# Designing a minibinder for a Bacillales carrier protein

A lone tyrosine stands among the hydrophobic and acidic residues of the site studied here, on a carrier domain-containing protein from Bacillales. All structures and binding outcomes below are computed, not measured in an experiment.

Target sequence: MIQTVMNILCDIKESPELMSKLTPQTDIIHGVGLDSLQMINFVLALEDAFDLEIDFETFDYEHMGTIESLVLFLMRENTPSDEVASNLSKISG

Starting 92-residue minibinder: SNPPWPEMSKAEQAAALARLYAILDEYEAKFNEAEAEAAKEEAESEEMRRKKRAVRIGRRAVEITRGFARKPEFEPDVDAIRDFLQSILNQI

Folding the sequences together gives this model.
């Protein structure tokens, strides 16, 4: 998931060179720098790439504080409870 | 030509948001109409698949923008957003 988010950011910024500067701790809003239209396109691209719909009742700017925090949000909010519990069990075992 | 969002007065920001909401209502109606037309055309042509995808993207773009607009951190470029929505509509 993290690599896909990085690819999308590079596409939106039209800057393949950005890839070498991105880490999971990169701030998306202020570090990469997304304007209002780029943020809309970013969410559209995330939804298409991961086949999900982001719920704006639970989604907040803090979730774009790092690439990692966004990926964690996407995993939790868009995964059925049974599937999440199964995945955590596999990781634990 | 518009000043940056932080240089705008609160009245100007409120007017810009009101204009954005009106634009979003207008485009939502346009994408809903286009969806109804696409549903009537059940041809499996590549062109029809492309149009259905554009309709889905357009409707979702409006919803995402509404979601961001409720956030106090969001600083919309209303004209750019309108032009983007129109560009999606032009693919239909």
């Amino acid at each position: 998931m993290i690599q896909t988010v990085m690819n999308i950011l590079c596409d939106i910024k039209e800057s393949p060179e950005l890839m070498s500067k991105l880490t999971p701790q990169t701030d998306i809003i202020h570090g990469v720098g997304l304007d209002s239209l780029q943020m809309i396109n970013f969410v559209l691209a995330l939804e298409d790439a991961f086949d999900l719909e982001i719920d704006f009742e639970t989604f907040d700017y803090e979730h774009m504080g790092t690439i990692e925090s966004l990926v964690l949000f996407l995993m939790r909010e868009n995964t059925p409870s049974d599937e999440v519990a199964s995945n955590l069990s596999k990781i634990s075992g | 030509s518009n000043p940056p969002w932080p240089e705008m007065s609160k009245a100007e920001q409120a007017a810009a948001l009101a204009r954005l909401y009106a634009i979003l209502d207008e485009y939502e109606a346009k994408f809903n109409e286009a969806e109804a037309e696409a549903a009537k055309e059940e041809a499996e042509s590549e062109e029809m698949r492309r149009k259905k995808r554009a309709v889905r993207i357009g409707r979702r773009a409006v919803e995402i923008t509404r979601g961001f607009a409720r956030k106090p951190e969001f600083e919309p470029d209303v004209d750019a957003i309108r032009d983007f929505l129109q560009s999606i509509l032009n693919q239909i």

The binder meets the target through its second helix, the following loop and its third helix. Each trial mutates the best design so far, called the reference, and is compared with it. Mutations always belong to the binder.

## Trial 1: A36E and K71F

What happens when Ala36 in the first helix becomes glutamate and loop residue Lys71 becomes phenylalanine?

Prediction: The pair is predicted to improve binding, and both mutations enter the reference. Lys71 hydrogen-bonds to the target's backbone at Phe56 and Phe59 and rests against its Tyr61. Phe71 trades those bonds for packing against all of these residues and Asp60. Position 36 makes no lasting contact either way, so a ring among rings is the likelier cause, though this trial does not isolate it.

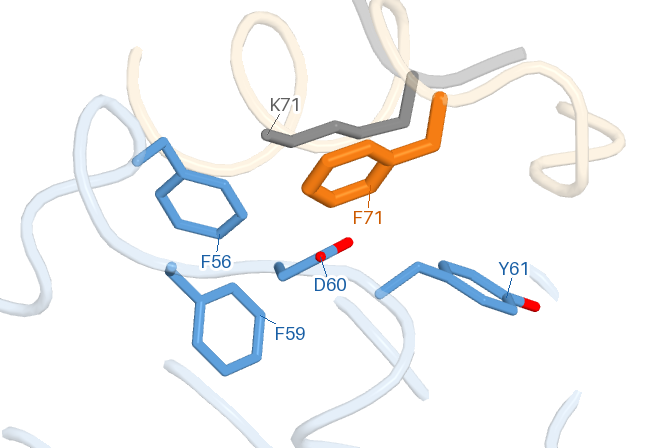
K71F beside target Phe56, Phe59, Asp60 and Tyr61, with the old side chain gray, the new one orange and target residues blue. The close-ups each come from a single predicted structure, whose polar contacts are dashed; the description keeps to bonds found in a majority of the models.

## Trial 2: P76G

How does the binder's loop respond to glycine in place of Pro76?

Prediction: This mutation is predicted to impair binding. Either residue only grazes target Ser36, and binder Arg60 even gains contact with target Leu44, so the contacts do not explain the loss. Proline's rigid ring may help hold the loop in shape.

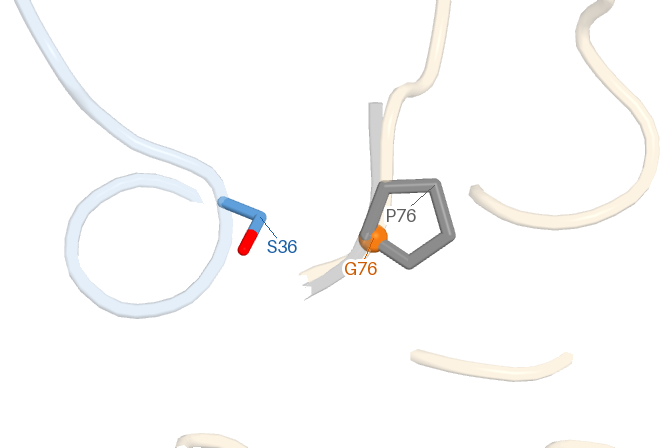
P76G near target Ser36.

## Trial 3: I64F and F84R

What if Ile64 in the second helix becomes phenylalanine and Phe84 in the third becomes arginine?

Prediction: Together they are predicted to impair binding severely. In the reference, Ile64 lies against target Ile40, Val43, Leu44 and Phe56, while Phe84 covers target Leu37, Asn41 and Leu44. The mutant cannot be placed reliably on the target. Added bulk and a charge may both disturb this largely hydrophobic surface.

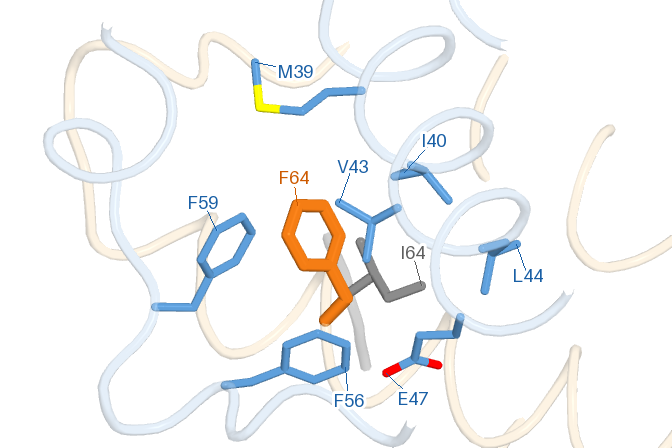
I64F with nearby target residues, including Ile40, Val43, Leu44 and Phe56.

## Trial 4: F68I and F71G

What follows from replacing Phe68 in the second helix with isoleucine and Phe71 with glycine?

Prediction: Binding is predicted to be greatly impaired. Ile68 still meets target Met39 and Ile40 but no longer reaches Val43 or Phe56. Gly71, with no side chain, only brushes target Tyr61, and binder Glu73 loses its contact with that tyrosine. Lost packing at both positions probably contributes.

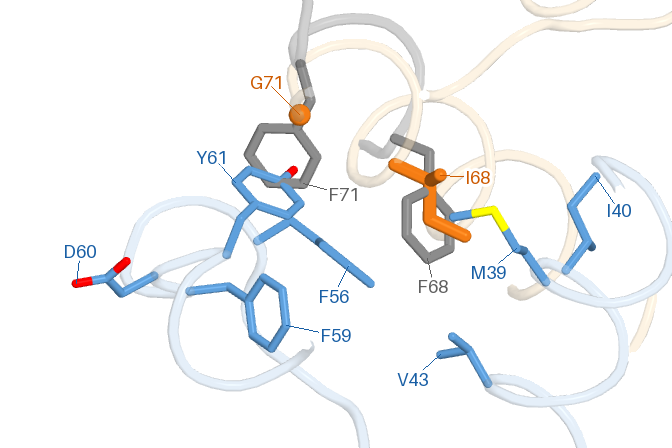
F68I and F71G with target Met39, Ile40, Val43, Phe56, Phe59, Asp60 and Tyr61.

## Trial 5: I64T and F84R

How does threonine at position 64 fare alongside arginine at 84?

Prediction: This combination is predicted to impair binding sharply. No trustworthy arrangement of the complex emerges, so new contacts cannot be read. Both mutations put polar groups where hydrophobic side chains flank target Leu44. Sharing F84R with trial 3 casts suspicion on the arginine without clearing the threonine.

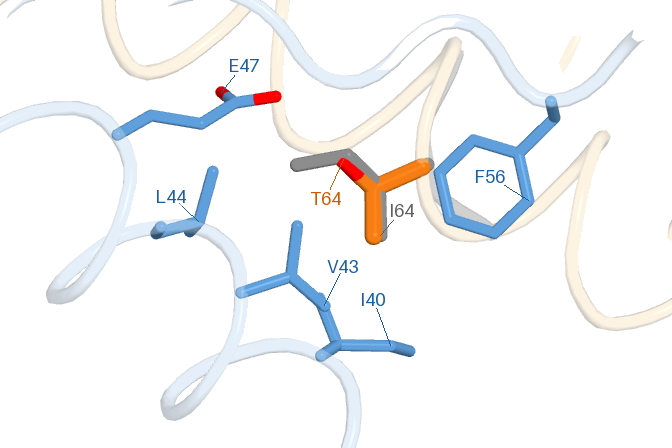
I64T with target Ile40, Val43, Leu44, Glu47 and Phe56.

## Trial 6: I57L and R70Y

What do leucine for Ile57 and tyrosine for Arg70 do on the second helix?

Prediction: They are predicted to impair binding. Leu57 touches target Leu44, as isoleucine does. Arg70 is in marginal contact with target Glu57, whereas Tyr70 finds no steady partner. Removing a positive charge near an acidic surface may matter, but so may the altered branching at 57.

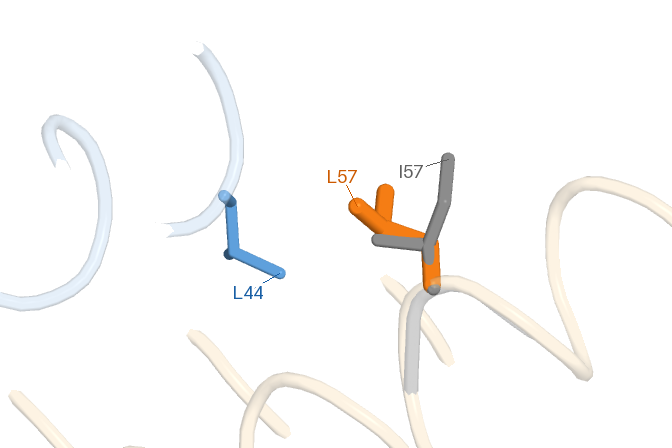
I57L beside target Leu44.

## Trial 7: F71L

What changes when leucine takes the place of Phe71?

Prediction: Leucine is predicted to impair binding. It keeps contact with target Phe59 and Tyr61 but gives up Phe56 and Asp60. Hydrophobicity alone seems insufficient here, since the broad, flat ring spans more of the patch.

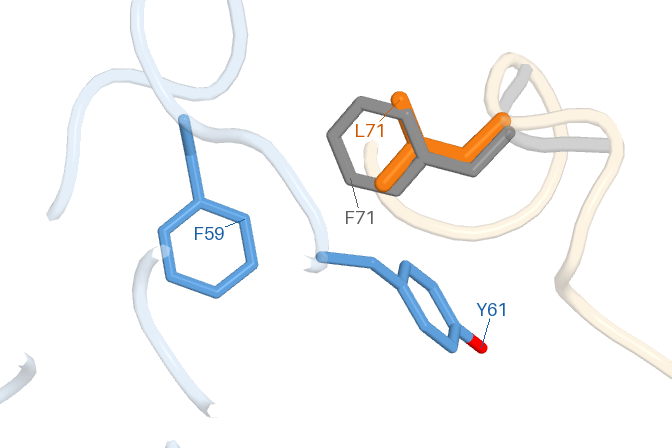
F71L beside target Phe59 and Tyr61, with the old binder laid onto the new pose.

## Trial 8: N2P and F68L

How does the design fare with proline for Asn2, near the chain's start, and leucine for Phe68?

Prediction: Impaired binding is predicted. Position 2 stays out of steady contact. Leu68 retains target Met39, Ile40 and Phe56 but misses Val43, and binder Phe71 slips off target Phe56. Gains elsewhere, including a hydrogen bond from binder Arg70 to that residue's backbone, apparently do not compensate.

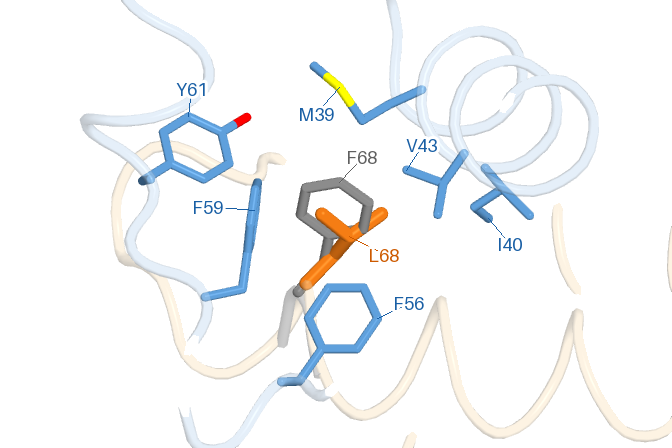
F68L with target Met39, Ile40, Val43, Phe56, Phe59 and Tyr61.

## Trial 9: R60P and G67A

What happens when Arg60 becomes proline and Gly67 becomes alanine, both in the second helix?

Prediction: These mutations are predicted to impair binding heavily, leaving no dependable model of the complex. Arg60 forms salt bridges with target Glu47 and Glu53 and a hydrogen bond to the Ile54 backbone. Proline can do neither and tends to break helices. Alanine might also crowd target Phe56, which Gly67 just skims.

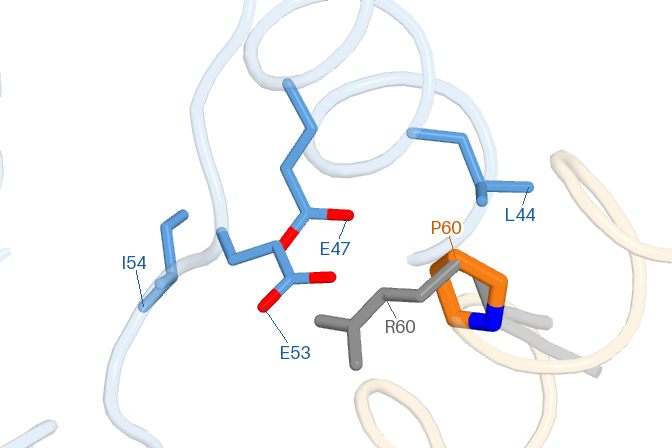
R60P with target Leu44, Glu47, Glu53 and Ile54.

## Trial 10: E73K

Does reversing the charge of loop residue Glu73 matter?

Prediction: Binding is predicted to be essentially unchanged, and the reference keeps glutamate. Both side chains lean on target Tyr61, which suggests that this contact depends little on charge.

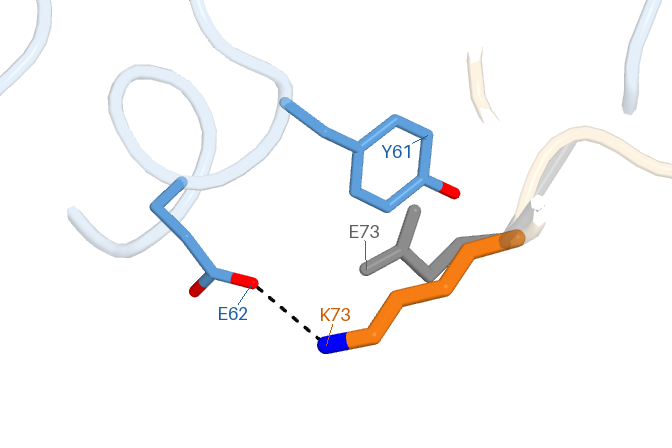
E73K near target Tyr61 and Glu62.

## Trial 11: F71Q

How does polar glutamine compare with Phe71?

Prediction: The swap is predicted to impair binding. Gln71 holds on to target Tyr61 but loses Phe56, Phe59 and Asp60. Although binder Phe68 now also reaches the tyrosine, an amide appears to be a poor substitute for a ring in this aromatic neighborhood.

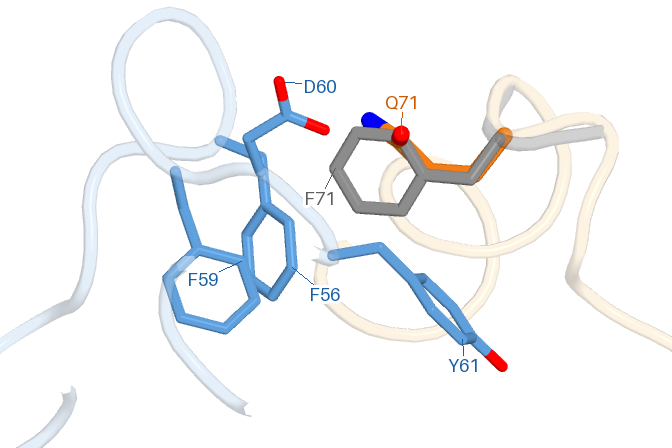
F71Q with target Phe56, Phe59, Asp60 and Tyr61.

## Trial 12: R60H and E75Y

What if histidine replaces Arg60 while tyrosine replaces Glu75 in the loop?

Prediction: The two are predicted to impair binding. His60 hydrogen-bonds to target Glu47 and still lies against Glu53, but the salt bridges and the bond to target Ile54 disappear. Position 75 only brushes target Ser36 in either form, so the shorter, mostly neutral histidine is the likelier cause.

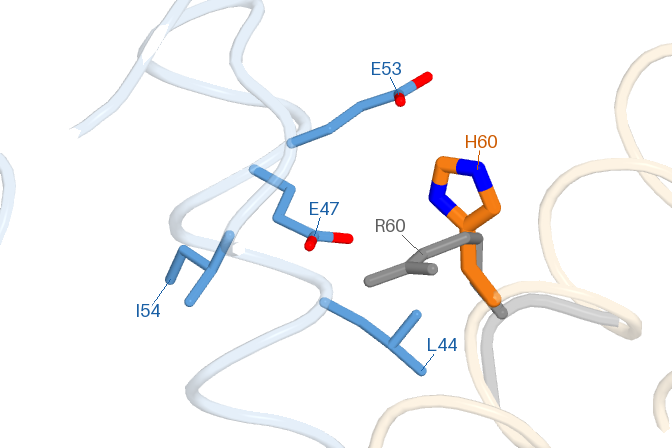
R60H with target Leu44, Glu47, Glu53 and Ile54.

## Trial 13: F71K and F84Y

What comes of returning position 71 to lysine while changing Phe84 to tyrosine?

Prediction: Binding is predicted to be impaired. Tyr84 preserves the ring's packing and adds a hydrogen bond to target Asn41. Lys71 recovers its bonds to the backbone of target Phe56 and Phe59 but packs only against Tyr61. The other results at 71 suggest that the lost ring is responsible, leaving the effect of Tyr84 unknown.

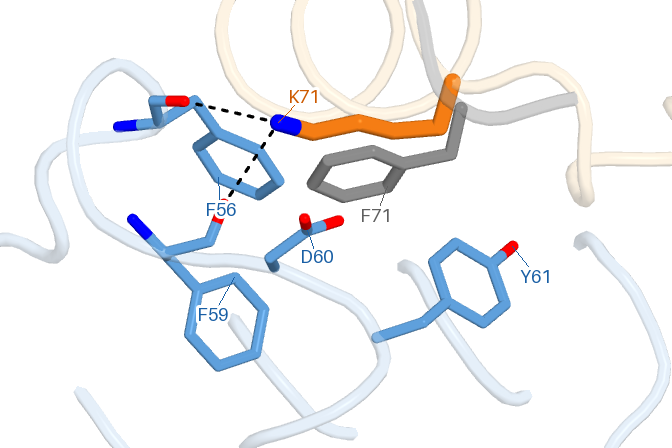
F71K with target Phe56, Phe59, Asp60 and Tyr61.

## Trial 14: I64F

What does phenylalanine at position 64 do on its own?

Prediction: Alone, it is predicted to impair binding. The ring keeps target Val43, Leu44 and Phe56 but leaves Ile40 for Glu47 and Ile54, while binder Arg60 loses its salt bridge to target Glu53. Isoleucine seems to fit the space better. The loss is milder than in trial 3, implying that F84R adds damage there.

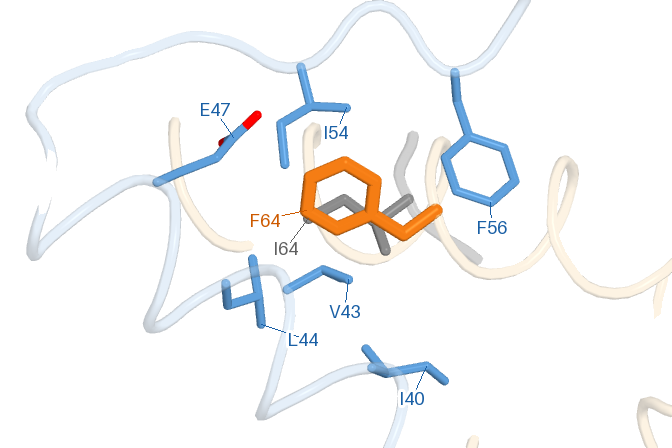
I64F with target Ile40, Val43, Leu44, Glu47, Ile54 and Phe56.

## Trial 15: A43S

What is the effect of serine for Ala43, in the loop before the binder's second helix?

Prediction: Serine is predicted to improve binding greatly and joins the reference. Neither residue has a lasting target contact. Binder Glu63 no longer sits close to the like-charged target Glu53, but that also happens in several losing trials, so the contacts do not explain the gain. The hydroxyl might stabilize the turn into the helix.

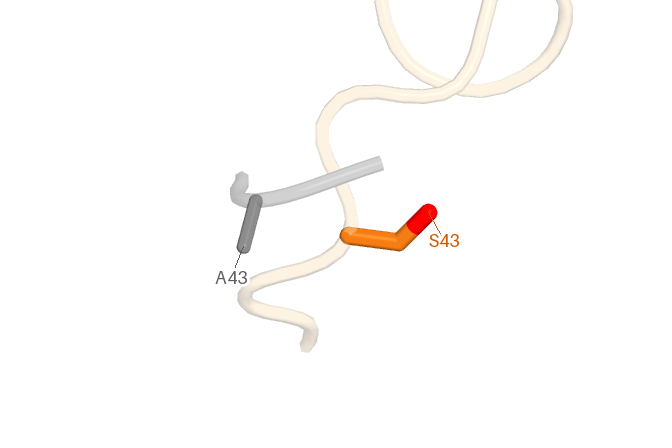
A43S, with no target residue close enough to be drawn.

## Trial 16: P3L

What happens when Pro3, in the binder's opening loop, becomes leucine?

Prediction: This mutation is predicted to improve binding and is carried forward. Neither proline nor leucine engages the target steadily, so the interface offers no explanation.

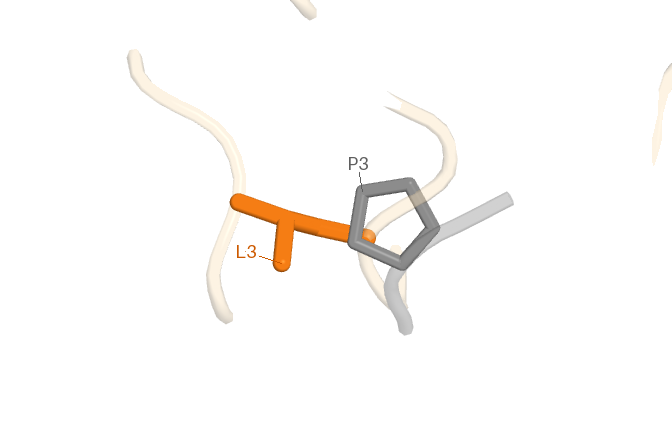
P3L, with no target residue within drawing range.

## The resulting design

The best design overall carries P3L, A36E, A43S and K71F. It is predicted to bind far better than the start, with a confidently modelled interface.

Final sequence: SNLPWPEMSKAEQAAALARLYAILDEYEAKFNEAEEEAAKEESESEEMRRKKRAVRIGRRAVEITRGFARFPEFEPDVDAIRDFLQSILNQI

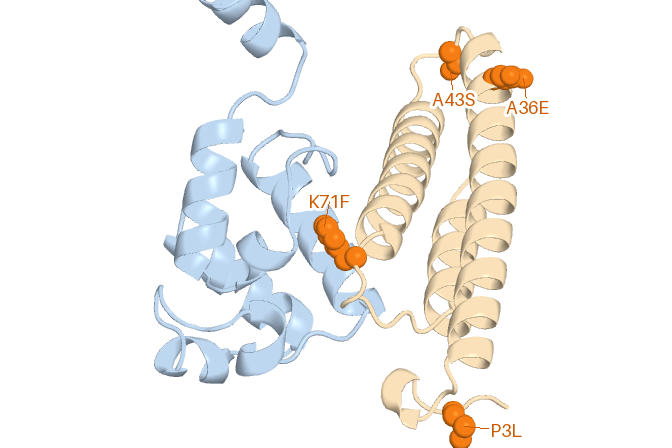
The whole final complex, with the target pale blue, the binder pale orange and side chains that differ from the start as orange spheres.

## What this target wants from a binder

The predictions favor a closely fitted hydrophobic center. Compact, branched Ile64 and aromatic Phe68 on the binder cover the region around target Ile40, Val43 and Phe56, while binder Phe84 covers target Leu37, Asn41 and Leu44. At binder position 71, phenylalanine suits the target's Phe56, Phe59 and Tyr61 better than leucine or glutamine, and probably better than lysine or glycine.

Along the acidic edge, the favored design uses long, positive side chains. Binder Arg60 pairs with target Glu47 and Glu53, and binder Arg53 and Arg70 pair with target Asp48 and Glu57, respectively. In the binder's loops, the predictions prefer Ser43, Leu3 and Pro76 for reasons the contacts do not reveal, and accept either charge at 73.

The same predictions argue against shrinking the rings at 68 and 71, enlarging 64, placing arginine at 84, or replacing Arg60 with proline or histidine, although several of these warnings rest on paired mutations.